Client: The target is the glucose-subfamily IIA subunit of a PTS system from Actinomycetes.

Target sequence: MFGLGKKKVEFHPVFAGTVVPVTKVPDPVFSQGMLGEGYAVVPPVEADELVVCAPTDGTVAKIFKTLHAFTMHVDSGVDLLVHIGLDTVELRGEGFTALVEKGAQVTAGTPIMRVDAAALRAAGKDLITPVVFTEKVQVKSVGVNEGVAGLDDVAATVTLA

Starting binder: MKKKIKINSKIIDEFLEYFHKEFPDVEKDKELKKELRKLLKNKEVDYQEAAQIIFKDLQKEYA

Structure prediction before any mutation:
Amino acid sequence: MFGLGKKKVEFHPVFAGTVVPVTKVPDPVFSQGMLGEGYAVVPPVEADELVVCAPTDGTVAKIFKTLHAFTMHVDSGVDLLVHIGLDTVELRGEGFTALVEKGAQVTAGTPIMRVDAAALRAAGKDLITPVVFTEKVQVKSVGVNEGVAGLDDVAATVTLA
Amino acid sequence: MKKKIKINSKIIDEFLEYFHKEFPDVEKDKELKKELRKLLKNKEVDYQEAAQIIFKDLQKEYA
């Protein structure tokens, strides 16, 4: 249990990589905060495959039909979107394999989506993966721990409203 | 900044231009625009809140 007083929820990288603030994502929808505060993870340049894991305990609320994004609901009152790479909706599901179904209850680190990173890069896609907290009223603040991180490291902490 | 503003049709069009990469052709969907105008009519929201409301509606309809 994290802290006394204001409730906080810890979030992990969705894969091992480099954590950056969402403001560094090269897409104004994310970098300008249109979808909410958050972080992003840059995968290693040499990775041929990525397994995108749940960043925290919760329920997978939706997997987009094009498989490039999914949403989660955390019971303590956080909704989030994981968007795998940029402009990846254009791939129409190619290069993505869902490992869970809509409604799955998962823990941090549970594999959610397998990604053919080599194929996405060959298609010219940036694989930076934003994690954004899509309900502003749930969120008082987001602290982001920038830097190289593994799955067990805390990438961000949300203070609930 | 938490300045509340009234969201007009021009601002809705701007968000749909940003979101069309994620949801192709949404800027051409007249019924969607009509729904969004009704959803945001008389709401006092900031710019970010409007964006999140619009995206959530698009996600529900198009994802």
């Amino acid at each position: 249990m994290f802290g006394l007083g204001k409730k906080k929820v810890e979030f992990h990288p969705v894969f091992a990589g480099t954590v950056v603030p969402v403001t560094k994502v090269p897409d104004p929808v994310f970098s300008q905060g249109m979808l909410g505060e958050g972080y992003a993870v840059v995968p290693p340049v040499e990775a041929d495959e990525l397994v995108v894991c749940a960043p925290t305990d919760g329920t997978v609320a939706k997997i987009f039909k094009t498989l490039h994004a999914f949403t989660m609901h955390v019971d303590s009152g956080v909704d989030l979107l994981v968007h795998i790479g940029l402009d990846t909706v254009e791939l129409r599901g190619e290069g993505f394999t869902a490992l869970v179904e809509k409604g799955a209850q998962v823990t941090a680190g549970t594999p959610i989506m397998r990604v053919d990173a080599a194929a996405l890069r060959a298609a010219g896609k940036d694989l930076i993966t934003p994690v954004v907290f899509t309900e502003k009223v749930q969120v008082k603040s987001v602290g982001v721990n920038e830097g190289v991180a593994g799955l067990d490291d805390v990438a961000a902490t949300v203070t609930l409203a | 900044m938490k300045k509340k503003i009234k969201i007009n049709s021009k601002i809705i069009d701007e968000f749909l231009e940003y979101f069309h990469k994620e949801f192709p052709d949404v800027e051409k969907d007249k019924e969607l625009k009509k729904e969004l105008r009704k959803l945001l009519k008389n709401k006092e929201v900031d710019y970010q809140e409007a964006a999140q409301i619009i995206f959530k509606d698009l996600q529900k309809e198009y994802a």

Consultant: Every structure and binding outcome here is predicted, not measured.

Client: What does Tyr18Ile + Gln52Ala do to the binder?

Consultant: It gives a predicted loss against the starting design, our reference. Tyr18 in helix 1 lay against target Pro28, Val29 and Met34, while Gln52 in helix 3 hydrogen-bonded to the target backbone at Leu35, Thr134 and Lys136. Alanine's side chain cannot make those bonds, but the variant's placement is uncertain, and either substitution could be responsible.

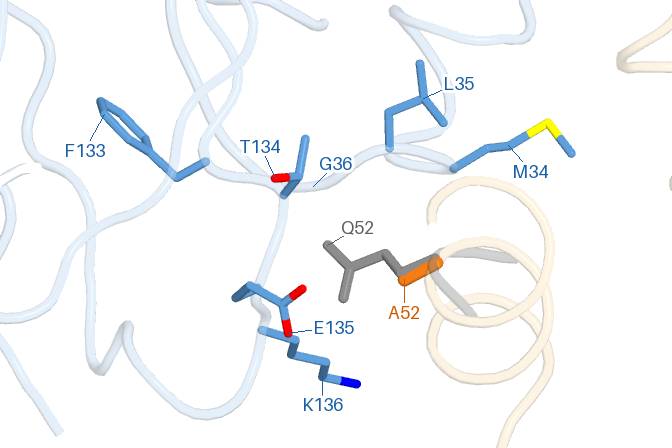
Gln52Ala near target Leu35, Thr134 and Lys136, with the old side chain gray, the new one orange and target residues blue. The close-ups each come from a single predicted structure, whose polar contacts are dashed; the text goes by what most predictions agree on, which may be fewer bonds.

Client: And Gln48His + Gln52Leu?

Consultant: A predicted loss. Both helix 3 glutamines bonded to the target backbone, Gln48 at Gly33. No reliable arrangement emerges, though leucine certainly lacks the amide that Gln52 used.

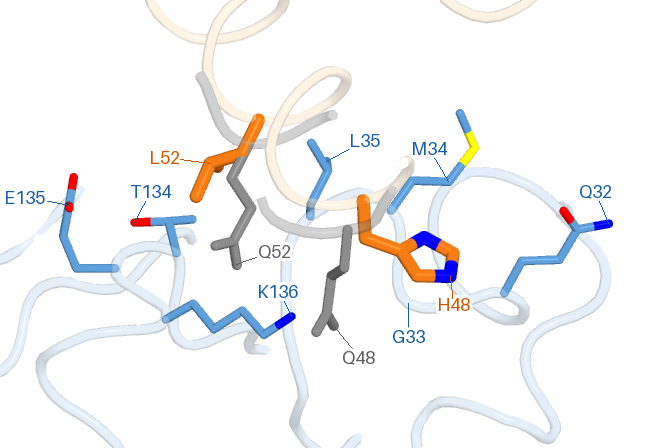
Gln48His + Gln52Leu beside target Gly33, Leu35 and Lys136.

Client: How does Phe19Asn + Ala51Glu fare?

Consultant: The predicted loss is large. Phe19 in helix 1 touched target Val29 and Leu35, and Ala51 in helix 3 met target Met34. The new contacts are uncertain, but polar side chains probably suit this greasy patch poorly.

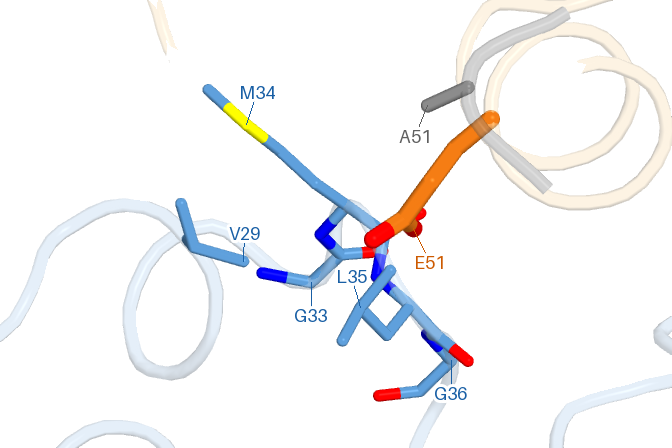
Ala51Glu, overlaid on the earlier pose, near target Met34 and Leu35.

Client: What about Phe19Leu + Lys56Leu?

Consultant: Predicted binding is essentially unchanged, so the reference stays. Leu19 gives up the ring's contacts. In helix 3, Leu56 trades a salt bridge with target Glu135 for packing against Thr134 and Glu135. Neither ring nor bridge appears indispensable.

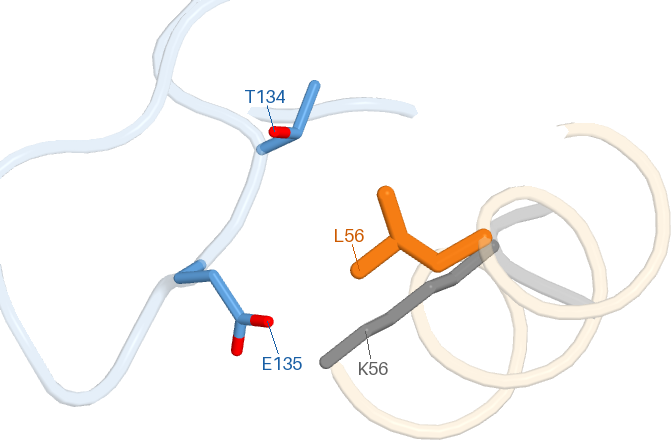
Lys56Leu beside target Thr134 and Glu135.

Client: Phe23Gln + Tyr62His?

Consultant: This round brings a predicted loss. Loop residue Phe23 only grazed target Phe64, and Tyr62 in helix 3 had no lasting contact. With the variant's position unresolved, contacts explain little.

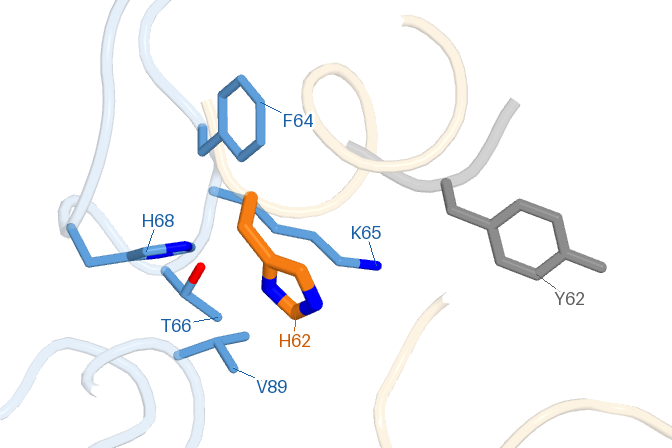
Tyr62His, overlaid on the earlier pose, near target Phe64 and Lys65.

Client: What comes of Phe23Tyr + Glu49Thr?

Consultant: A predicted loss, with no dependable placement. Tyrosine adds a hydroxyl near target Phe64, while threonine removes a helix 3 negative charge beside target Lys136. Either might matter.

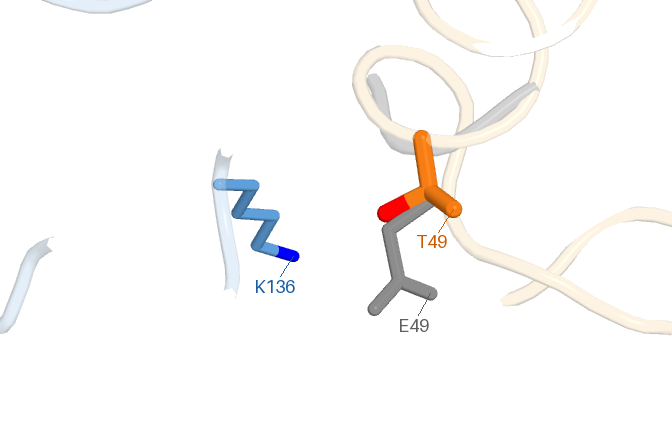
Glu49Thr beside target Lys136.

Client: And Phe23Gly alone?

Consultant: That causes a large predicted loss, and the binder cannot be placed reliably. Its light touch on target Phe64 hardly explains so much; perhaps the ring supports the binder's fold, or glycine loosens the loop.

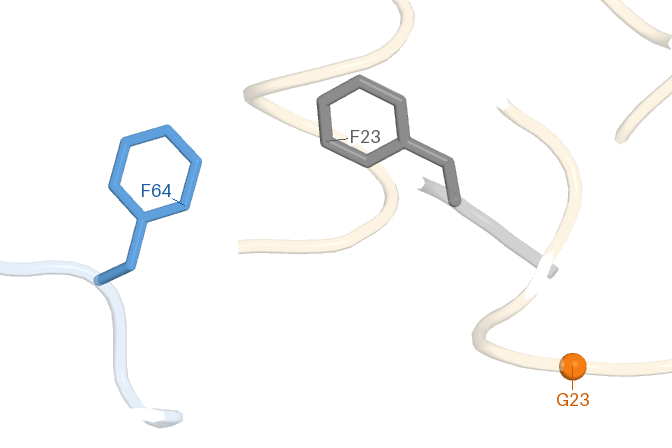
Phe23Gly, overlaid on the earlier pose, near target Phe64.

Client: What does Lys60Asp do?

Consultant: It yields a predicted gain and joins the reference. Neither residue at this helix 3 position steadily touches the target, so contacts offer no explanation. Reversing the charge may help at longer range.

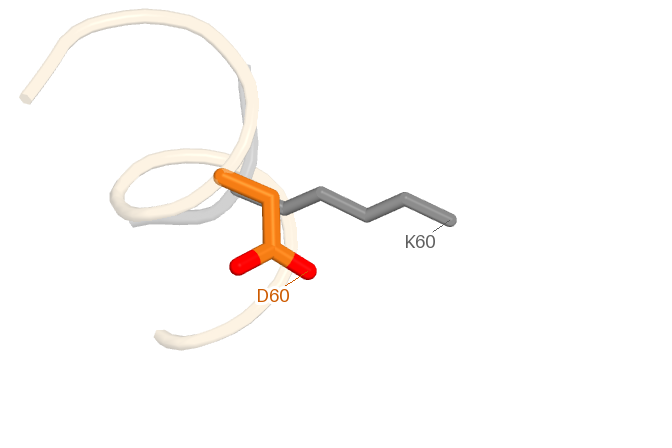
Lys60Asp, with no target residue close enough to draw.

Client: Phe15Ile + Gln59Thr?

Consultant: A predicted gain, and both carry forward. Position 15 in helix 1 has no stable contact before or after, while Thr59 in helix 3 keeps target Phe64 but releases Lys62. Binder Tyr47 replaces Ala51 against target Met34, among other shifts, so the benefit may come from resettling.

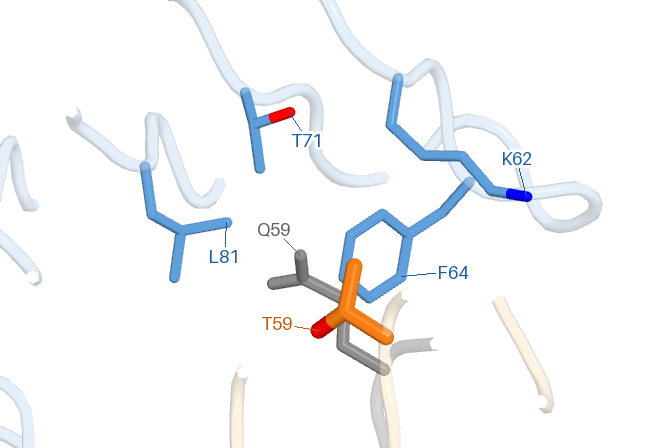
Gln59Thr near target Lys62 and Phe64.

Client: How about Tyr18Arg + Glu49Leu?

Consultant: A large loss is predicted. Tyr18 bonded to target Gln32 and touched Met34; Glu49 rested against target Lys136. The new geometry is uncertain, but adding charge beside a hydrophobic patch and removing an acid beside lysine could both hurt.

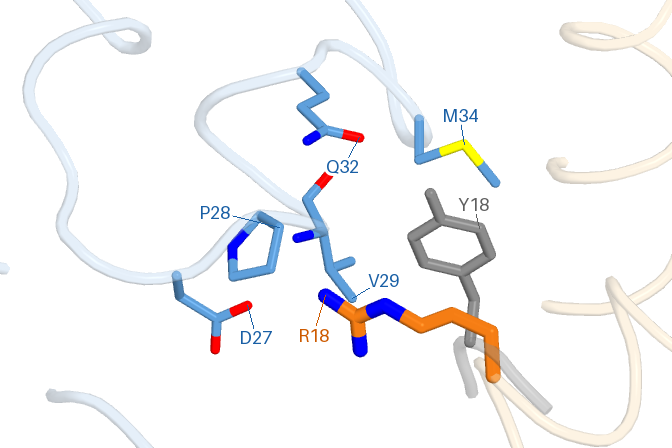
Tyr18Arg, overlaid on the earlier pose, near target Gln32 and Met34.

Client: And Lys21Arg + Tyr47Val?

Consultant: The pair produces a predicted loss. Arginine preserves the salt bridge from helix 1 to target Asp87, whereas valine in helix 3 loses tyrosine's contact with target Met34. That makes Tyr47Val the likelier cause, though it is not isolated.

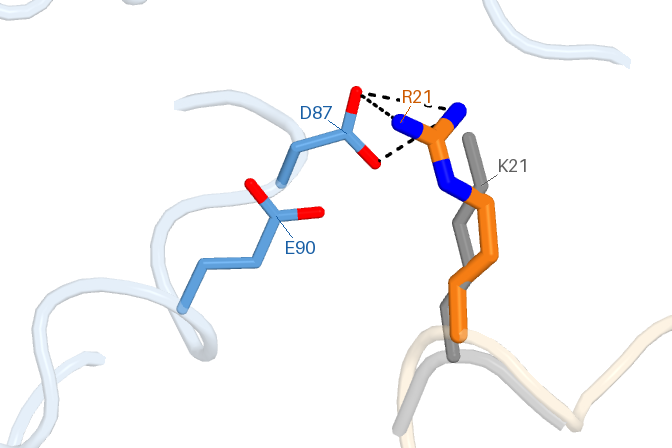
Lys21Arg near target Asp87 and Glu90.

Client: What happens with Glu22Asn + Asp60Tyr?

Consultant: A large predicted loss, leaving no trustworthy arrangement. Glu22 in helix 1 hydrogen-bonded to target His68 and His83, which shorter, neutral asparagine may not reach. Tyrosine also removes the previously favorable Asp60, which brushed target Lys62.

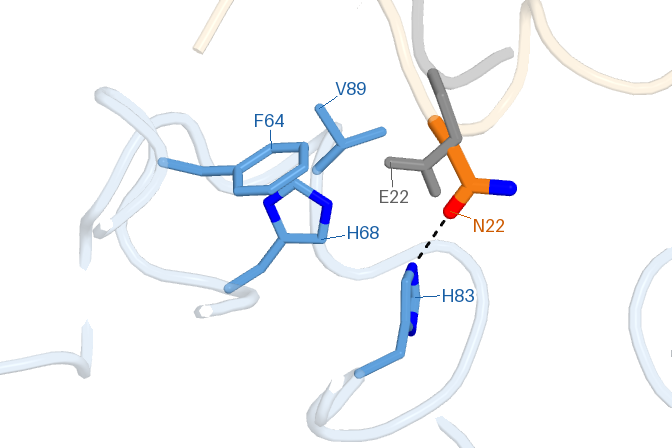
Glu22Asn near target His68, His83 and Val89.

Client: Phe19Ile + Gln52His?

Consultant: Here the predicted loss is large. Ile19 only skims target Val29 and Met34. His52 bonds to the target backbone at Thr134, where glutamine reached Leu35, Phe133 and Lys136. A rigid ring probably fits that backbone less well than a flexible amide, although both substitutions may contribute.

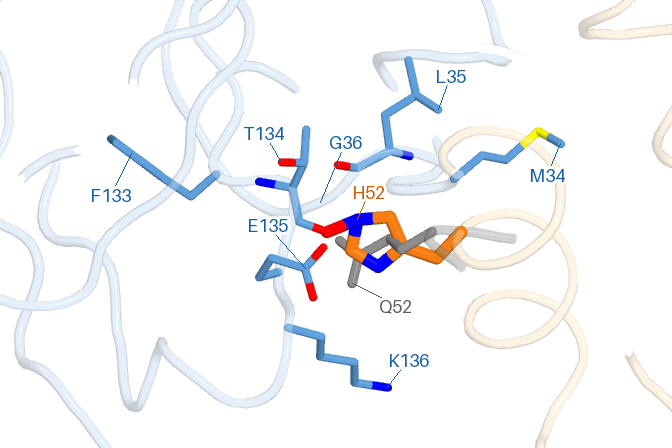
Gln52His near target Leu35, Phe133, Thr134 and Lys136.

Client: What about Asp60Gln + Ala63Phe?

Consultant: It leads to a large predicted loss. At the binder's tip, Phe63 adds packing against target Ile63 and Lys65, but alanine's backbone bond to target Lys62 disappears, as does Asp60's light contact there. Added packing need not mean improvement.

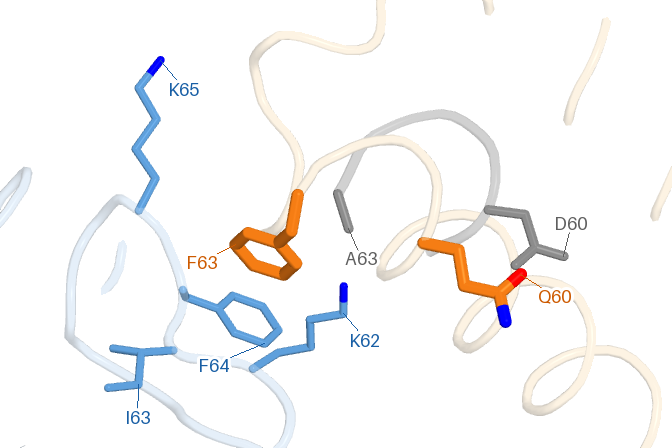
Asp60Gln + Ala63Phe near target Lys62 through Lys65, with the old binder overlaid on the new pose.

Client: And Phe19Trp + Glu22Gln?

Consultant: Another large predicted loss, with the new contacts unclear. Tryptophan may crowd target Val29 and Leu35, while glutamine keeps glutamate's length but removes the charge facing the target histidines.

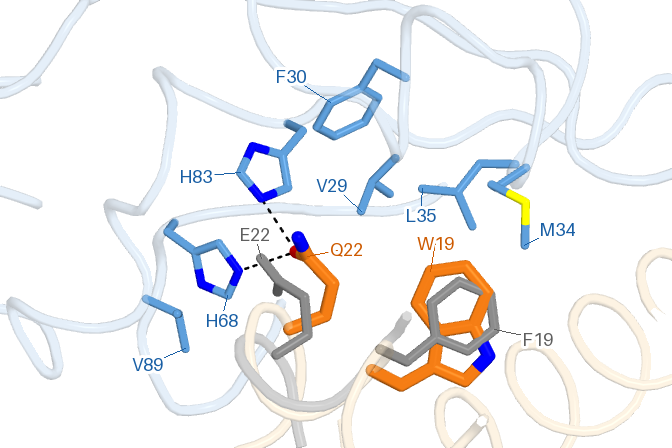
Phe19Trp + Glu22Gln near target Val29, Leu35, His68 and His83.

Client: How does Val45Leu fare?

Consultant: It enters the reference with a predicted gain. Neither loop residue holds a target contact, suggesting an indirect effect. Binder Tyr18 shifts from target Met34 to Phe30 and Leu35, binder Glu22 settles against target His68, and binder Gln48 leaves target Gly33.

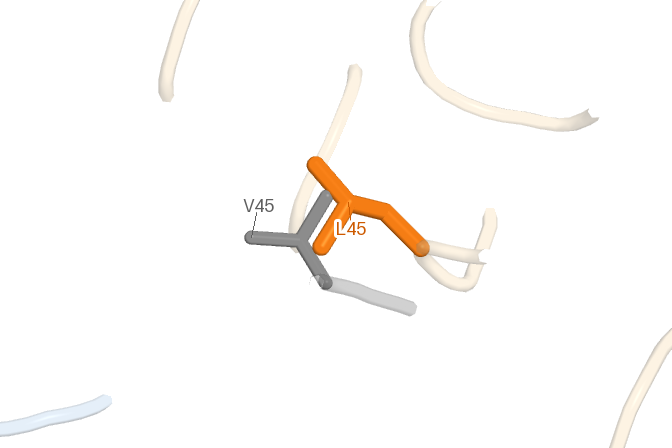
Val45Leu, with no target residue near enough to show.

Client: Tyr18Phe + Asp25Glu?

Consultant: A predicted gain, so both are kept. Phe18 retains contact with target Val29, Phe30 and Leu35, a nonpolar patch where a hydroxyl may be unhelpful. Loop residue 25 loses its salt bridge to target Lys65, while binder Glu14 gains a hydrogen bond to target Gln32. Neither substitution can be credited alone.

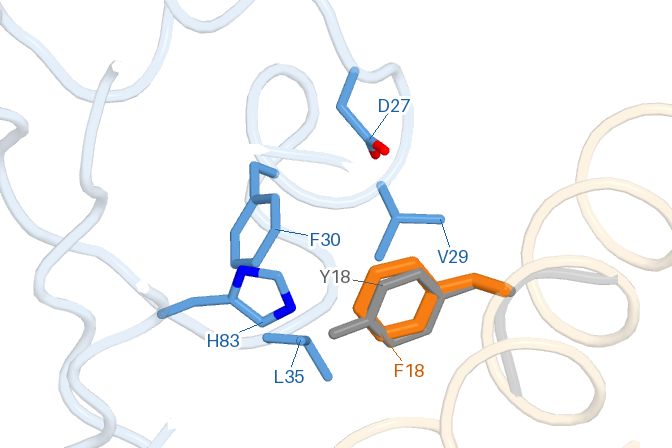
Tyr18Phe near target Val29, Phe30 and Leu35.

Client: Which design is best overall?

Consultant: The one carrying Phe15Ile + Tyr18Phe + Asp25Glu + Val45Leu + Gln59Thr + Lys60Asp, a large predicted gain over the start.

Final binder: MKKKIKINSKIIDEILEFFHKEFPEVEKDKELKKELRKLLKNKELDYQEAAQIIFKDLTDEYA

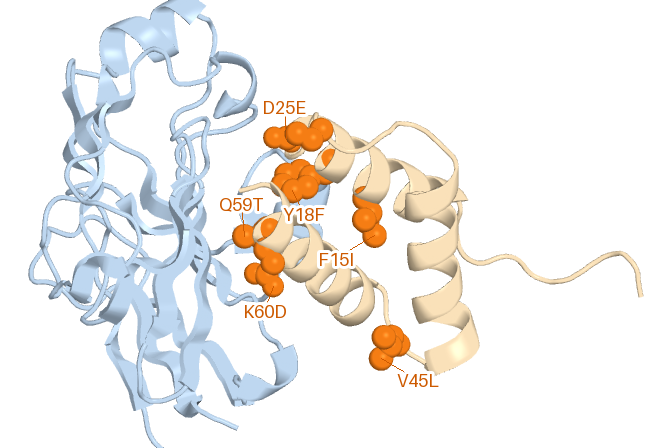
The final complex, target pale blue and binder pale orange, with side chains that differ from the start as orange spheres.

Client: What does this target want from a binder?

Consultant: The predictions favor hydrophobic cover with polar anchors. Binder Phe18, Phe19 and Phe55 gather around target Leu35; binder Ile15, Tyr47 and Ala51 cover target Met34; and binder Phe23, Phe55 and Thr59 meet target Phe64. The favored anchors are an acid at binder position 22 for target His68 and His83, a glutamine at 52 for the target backbone, a positive charge at 21 for target Asp87, and acids at 46 and 49 for target Lys136. Binder Leu45 and Asp60 each help without firm target contact.

The predictions disfavor glycine at 23, charge against the hydrophobic patch, and replacing Glu22 or Gln52. At 19, only the variant with leucine holds level. Apart from Phe23Gly, these warnings rest on paired substitutions, so each residue's share remains an inference.